# Fitting a minibinder to a protein adenylyltransferase

A helical methionine sits at the centre of this site on a protein adenylyltransferase from Bacillota, facing a 63-residue minibinder with two helices joined by a loop. All structures and binding effects here are computed, not measured.

Target: MNDKYVYPDSDVLQNKFDVKNQDKLERLERMLTGRRLIELFKDPLEGQFDLNHLQRIHSYIFQDIYEWAGELRTVNITKGNYFALHNVMVPYFEEHVTVPLHEEKFLEGVSGKSDLAQRMAIYFDHVNAAHPFREGNGRAQREFFRTLALRHGFQLDWSKASQEEMIESSKQALAKMDPTGLEEILYRCMYRV

Starting binder: KKKKKKKKKKKNKKLIRKLKKLLKEFVKLFKTFPDDSTIRRIFKELFKDVMELIEELIEEERR

In silico complex, binder last:
């Protein structure tokens, strides 16, 4: 019993509803997080685009379903072997996301939709590689970058990319250091507001 | 067998109560979005999902 996040002899995540059926948990999670994402669409969480900001987003999205919402994982995620080991994840995020974003003044000097999509794809890949949470990284990450795009007068409509596209493009970036699929998705999803 | 079925029925009733509370919260949230068609579509889908799960749990309870 080394994975404290699941029920005994199960792959089902422990949750505030004590649901032990994976299908029901997935449906509940979708419902509860959907509500919170709608709230964030109206009132995004402001922050400094550091790990704490991402944690606050995750906490908000998952607060109704998991006791550990917003908490950094304390286990490694070994599927694919692309994600940072938990003991070095915080320095990785700081070095590859927090510090460079601050130095670029949150991409203030980036002009145009195309250049913004290109720059954001690089950071999107790094946040994904950090993979700070036991689950829910995708939704927290997408909201994090939607909030960043808003600073530049752009909304991100994630419904313009399929889940399959997002998974494949993310895998391409992680495995082959090629973020061009992510860049195309960001460009397609981005529109000026 | 009877004890297990009674425990499952009790857990379903608690879940149904929580889902009904979620529906009330959705109604309150929906009223804050006057005419955004994307948000209205998302609300409609979430509403349908919650109602379907409630119906399934009620049906399980009757078996």
């Amino acid at each position: 019993m080394n994975d404290k996040y699941v029920y005994p002899d199960s792959d089902v995540l422990q949750n505030k509803f004590d649901v032990k059926n994976q299908d029901k948990l997935e449906r509940l999670e979708r419902m509860l997080t959907g509500r919170r994402l709608i709230e964030l669409f109206k009132d995004p969480l402001e922050g400094q685009f550091d790990l704490n900001h991402l944690q606050r987003i995750h906490s908000y999205i998952f607060q109704d379903i998991y006791e550990w919402a917003g908490e950094l994982r304390t286990v490694n995620i070994t599927k694919g072997n692309y994600f940072a080991l938990h003991n070095v994840m915080v320095p990785y995020f700081e070095e590859h996301v927090t510090v460079p974003l601050h130095e670029e003044k949150f991409l203030e000097g980036v002009s145009g939709k195309s250049d913004l999509a290109q720059r954001m794809a690089i950071y999107f890949d790094h946040v994904n590689a950090a993979h700070p949470f036991r689950e829910g990284n995708g939704r927290a990450q997408r909201e994090f970058f939607r909030t960043l795009a808003l600073r530049h007068g752009f909304q991100l409509d994630w419904s313009k990319a399929s889940q399959e596209e997002m998974i494949e493009s993310s895998k391409q970036a992680l495995a082959k250091m090629d973020p061009t699929g992510l860049e195309e998705i960001l460009y397609r999803c981005m529109y000026r507001v | 067998k009877k004890k297990k079925k009674k425990k499952k029925k009790k857990k379903n009733k608690k879940l149904i109560r929580k889902l009904k509370k979620l529906l009330k919260e959705f109604v309150k949230l929906f009223k804050t979005f006057p005419d955004d068609s994307t948000i209205r579509r998302i609300f409609k889908e979430l509403f349908k999902d919650v109602m379907e799960l409630i119906e399934e749990l009620i049906e399980e309870e009757r078996r």

Each step alters the template, the best design so far. Target residues are always labelled as such; all others are the binder's.

## The hydrophobic face and the loop

Q: L15 in helix 1 rests on target F17 and L28, and V50 in helix 2 on target M31. Is L15->V with V50->M an upgrade?

A: No, a large predicted downgrade, with no reliable placement of the binder. Valine may fall short, or methionine may crowd the centre.

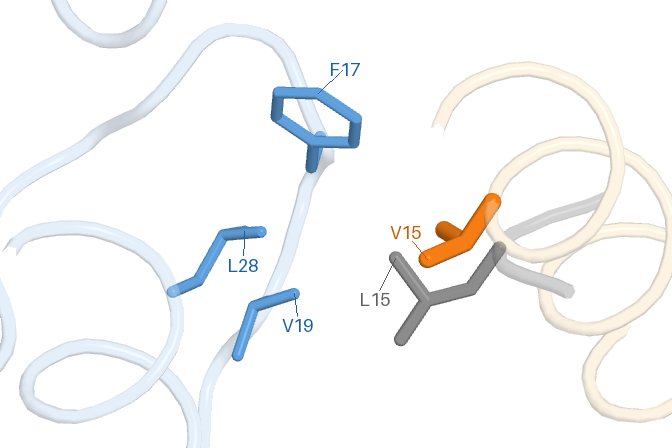
L15->V near target F17 and L28, with the old side chain gray, the new orange and target residues blue. Only one of the repeated predictions is pictured each time, with dashes for its possible hydrogen bonds; the text counts only contacts that most of the models share.

Q: L29 in helix 1 meets target I38 and E39, and V50 meets target M31. True or false: L29->R with V50->R hardly affects binding.

A: False; predicted binding deteriorates sharply, and no convincing complex forms. Burying charge against nonpolar side chains is a likely cost.

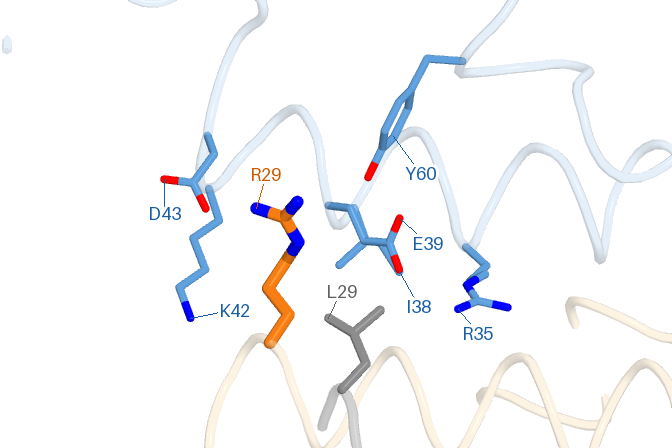
L29->R, laid onto the template's pose, near target I38, E39 and K42.

Q: Loop residue F33 touches target I38 and K42, while S37 in helix 2 has no steady partner. How does F33->N with S37->G alter recognition?

A: Modelled recognition worsens. N33 keeps only target I38, and G37 grazes target D157 and S159. Helix 1 gains contacts, but lost nonpolar surface or a glycine-loosened helix may outweigh them.

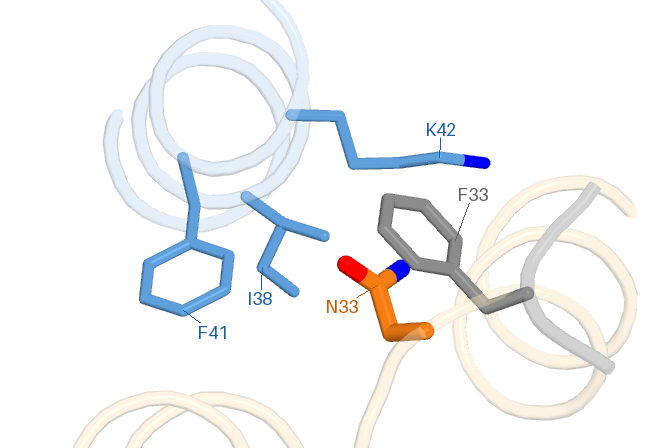
F33->N beside target I38, F41 and K42.

Q: In helix 2, L46 covers target G34 and L57 brushes target K24. Does L46->Q with L57->E make a stronger binder?

A: No, it is predicted to be far weaker, with no settled pose. Glycine leaves the target's helix surface open, and leucine probably covers it better than polar glutamine.

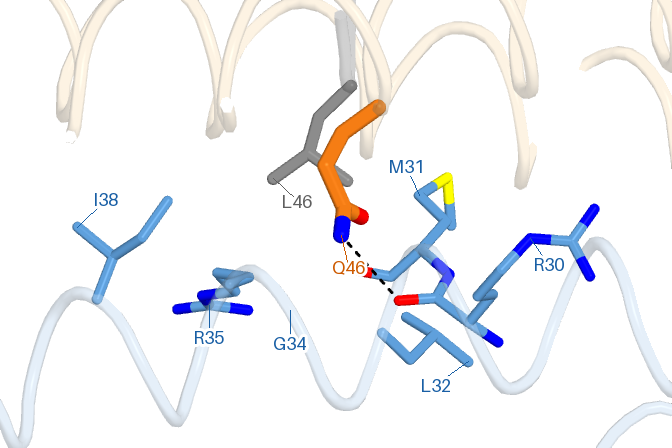
L46->Q among target M31, G34 and I38.

Q: In helix 1, K20 has no lasting target contact and L22 touches target L32. Which binds more tightly, the template or K20->R with L22->F?

A: The variant, by prediction, and it becomes the template. F22 spans target M31, L32 and R35, while R20 finds no steady partner. The broader ring is the likelier cause, though the changes are not tested apart.

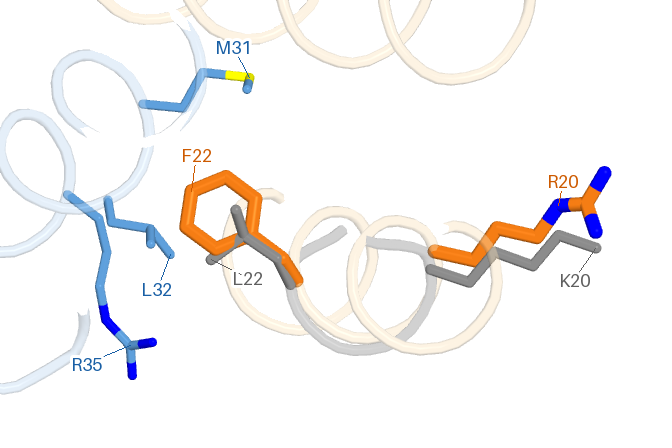
L22->F and K20->R, with target M31, L32 and R35.

## Along the helices to the charged rim

Q: In helix 2, L53 lies against target R27 and L57 against target K24. Can I order L53->N with L57->F without fear of losing binding?

A: No, binding is expected to drop steeply. The binder shifts: F57 reaches target K24 and R27, N53 only skims that arginine, and I42 leaves target I38. Position 53 may need nonpolar bulk.

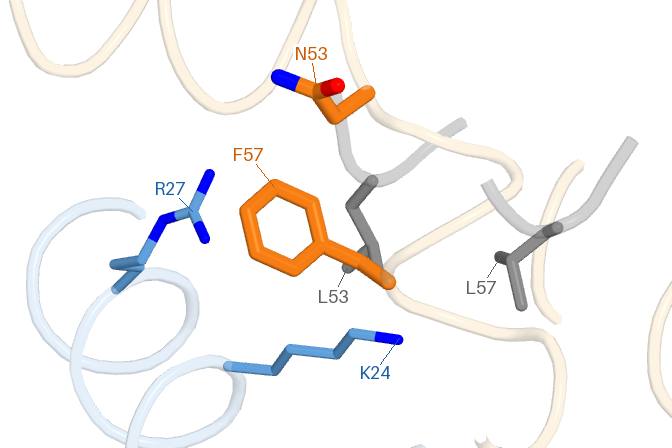
L57->F and L53->N near target K24 and R27, with the old binder laid onto the new pose.

Q: F26 in helix 1 sits against target R35 and I38; R41 in helix 2 has no stable contact. Is F26->Y with R41->Q an upgrade?

A: No, a major computed downgrade, leaving the pose uncertain. Tyrosine's hydroxyl may be buried without a hydrogen-bond partner.

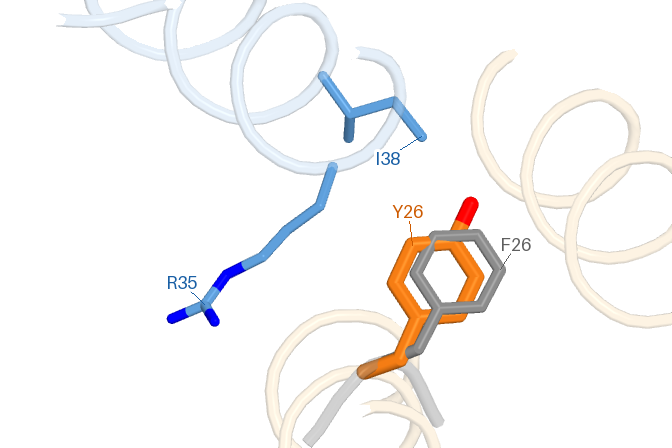
F26->Y beside target R35 and I38.

Q: T32, ending helix 1, hydrogen-bonds to target K42, and D49 in helix 2 forms a salt bridge with target R30. True or false: T32->E with D49->M makes little difference.

A: False; modelled binding deteriorates greatly, with no dependable pose. Disrupting both polar links could explain it.

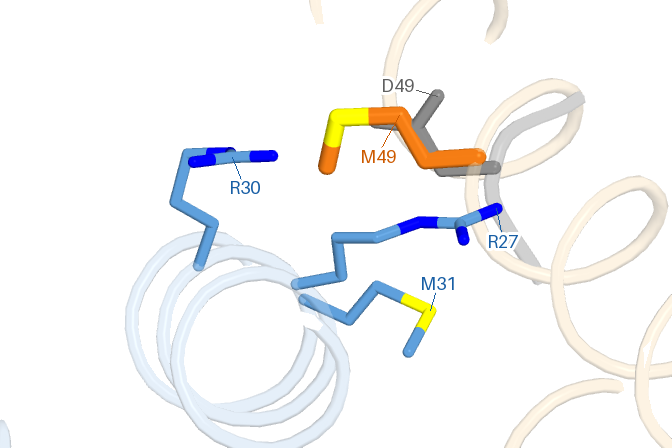
D49->M near target R27, R30 and M31.

Q: K18 in helix 1 leans on target F17, and E52 in helix 2 grazes target R27. How does K18->I with E52->R affect recognition?

A: Predicted recognition is much worse, and the binder has no clear placement. Branched isoleucine may lack lysine's reach, and R52 may repel target R27.

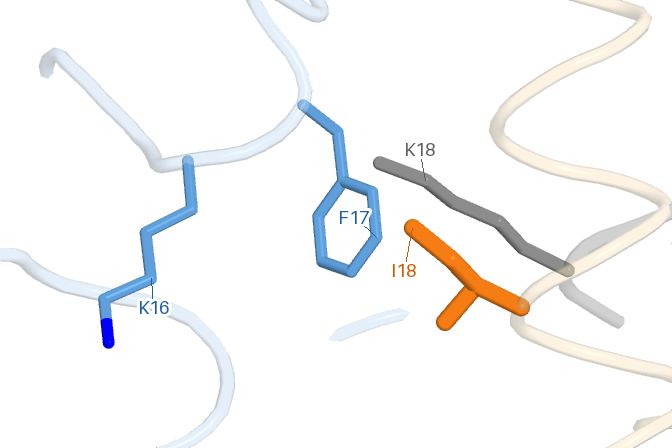
K18->I beside target K16 and F17.

Q: V50 contacts target M31, and L53 contacts target R27. Does V50->N with L53->Q bind more strongly?

A: No, it is computed to bind far more weakly, without a trustworthy pose. Amides are costly to strip of water, which probably makes them poor packing residues here.

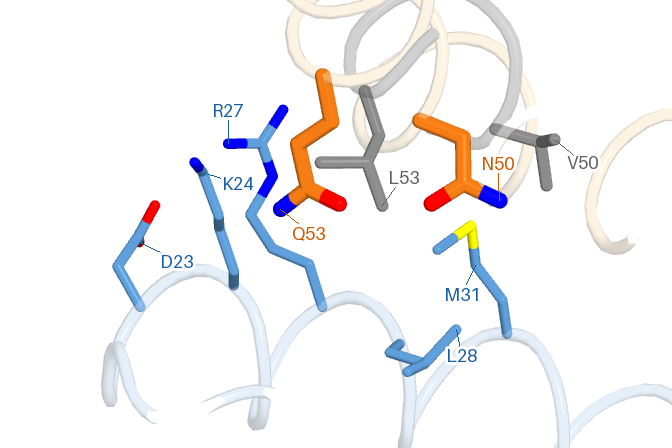
L53->Q and V50->N, laid onto the template's pose, near target R27, L28 and M31.

## The target's phenylalanines and the helix between them

Q: L15 touches target F17, and F33 touches target I38 and K42. Which binds more tightly, the template or L15->I with F33->W?

A: The template, in the prediction. I15 keeps its partner and W33 adds target F41, but K11 loses its salt bridge to target D18 and T32 a hydrogen bond to target K42. Tryptophan's bulk may disturb its neighbour.

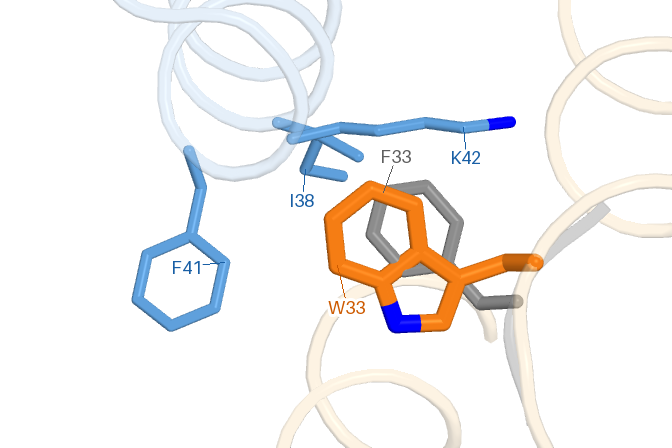
F33->W beside target I38, F41 and K42.

Q: K18 rests on target F17, and L46 on target G34. Can I order K18->N with L46->Y and expect to keep binding?

A: No, predicted binding falls heavily, and no pose is convincing. Asparagine may be too short and polar, or tyrosine too large for the space over the glycine.

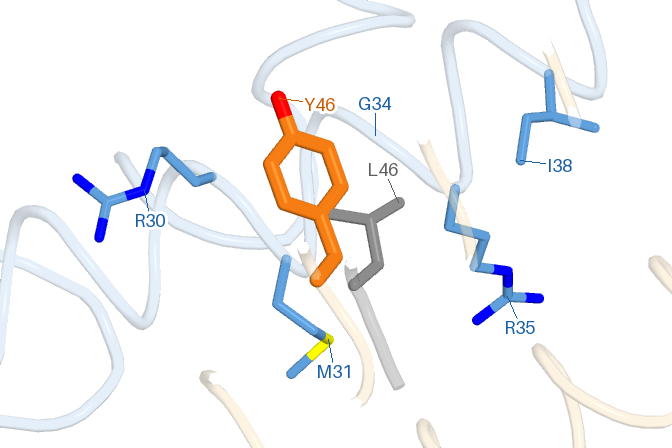
L46->Y among target R30, G34 and I38.

Q: K18 again starts on target F17, and F33 on target I38 and K42. Is K18->M with F33->L an upgrade?

A: Yes, a predicted upgrade, and the new template. Both positions keep their partners. T32 loses a backbone hydrogen bond to target K42, but D36 now touches target F41 and hydrogen-bonds to target Y191, and T38 meets target D157. Leucine may let the loop settle, while methionine offers lysine's reach without its charge.

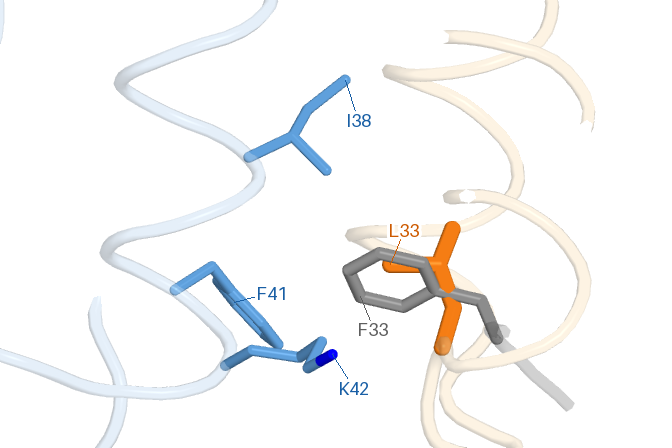
F33->L beside target I38, F41 and K42.

Q: In helix 2, I39 contacts target I38 and F41, and D49 now just brushes target M31. True or false: I39->W with D49->Y leaves binding much the same.

A: False; computed binding deteriorates badly. W39 keeps both partners and Y49 lies on target R30, but D36 and T38 lose their recent contacts. The added bulk may push the loop region away.

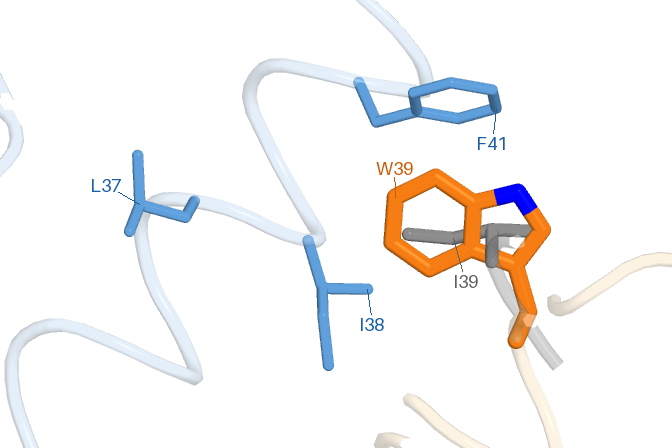
I39->W near target L37, I38 and F41.

Q: L53 touches target R27 and M31, and E56, a turn along helix 2, pairs with the charge of target R27. How does L53->F with E56->D alter recognition?

A: Predicted recognition improves, and this becomes the template. F53 spreads across target K24, R27 and L28, while D56 keeps the salt bridge. The ring plausibly suits the long carbon stems of lysine and arginine, though either change may contribute.

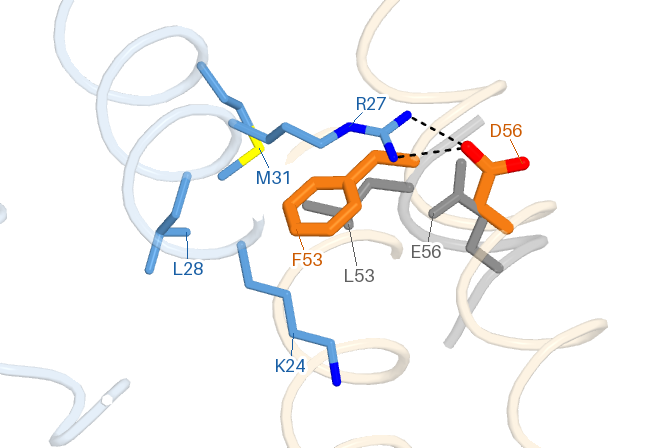
L53->F and E56->D, with target K24, R27 and L28.

Q: E25 in helix 1 has no steady partner now, and I39 sits on target I38 and F41. Is E25->K with I39->Y a stronger binder?

A: No, it is modelled as weaker. K25 stays unengaged. Y39 touches target F41 and hydrogen-bonds to its backbone but leaves target I38, and D36 loses target F41 and Y191. A ring here may again displace the loop.

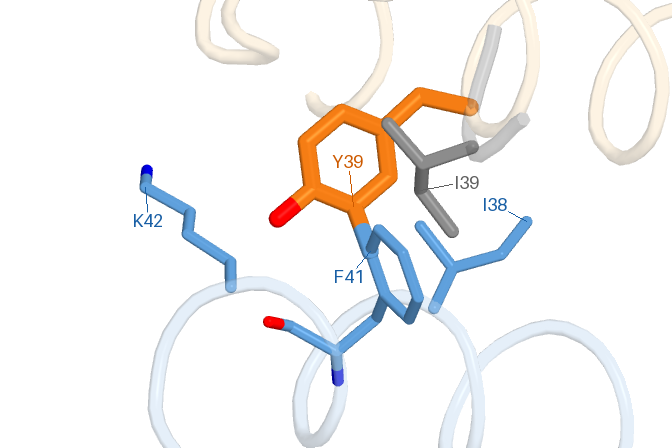
I39->Y beside target I38, F41 and K42.

Q: E25 is still unpartnered, and L46 covers target G34. Which binds more tightly, the template or E25->K with L46->F?

A: The template, by a wide predicted margin. F46 adds target I38, but D36 loses its bond to target Y191 and T32 its packing against target K42. The ring may prop the surfaces apart. K25 makes no steady contact, so its share is unclear.

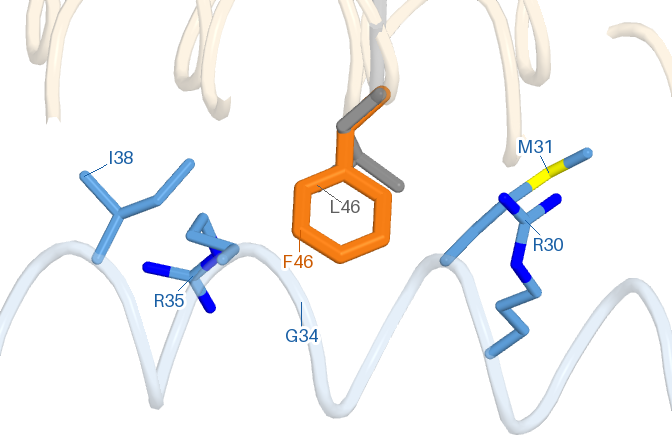
L46->F among target M31, G34 and I38.

## The whole interface

The best design carries K18->M, K20->R, L22->F, F33->L, L53->F and E56->D, and is predicted to bind far better than the start.

Its sequence: KKKKKKKKKKKNKKLIRMLRKFLKEFVKLFKTLPDDSTIRRIFKELFKDVMEFIEDLIEEERR

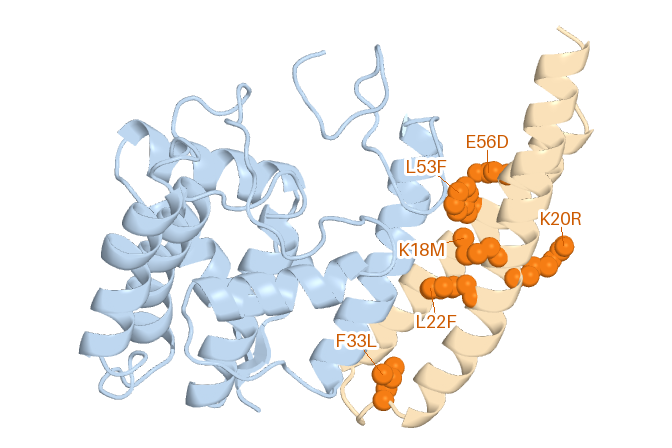
The final complex, with the target pale blue, the binder pale orange and side chains that differ from the start as orange spheres.

The predictions favor a nonpolar face along target L28, M31, G34 and I38. Phenylalanine suits positions 22, 26 and 53, where each ring lies against a target arginine. Moderate aliphatic side chains suit the rest: leucine at 15, 29, 33 and 46, isoleucine at 39 and valine at 50, with flexible methionine at 18 reaching target F17.

Around this face, they favor polar partners: T32 for target K42, D36 for target Y191, R41 for target D157, and acids at 49, 56 and 60 for target R30, R27 and K24.

They disfavor polar or charged replacements within the nonpolar face, rings at 39 or 46, and tryptophan at 33. Because every step pairs two changes, each single-position preference remains an inference.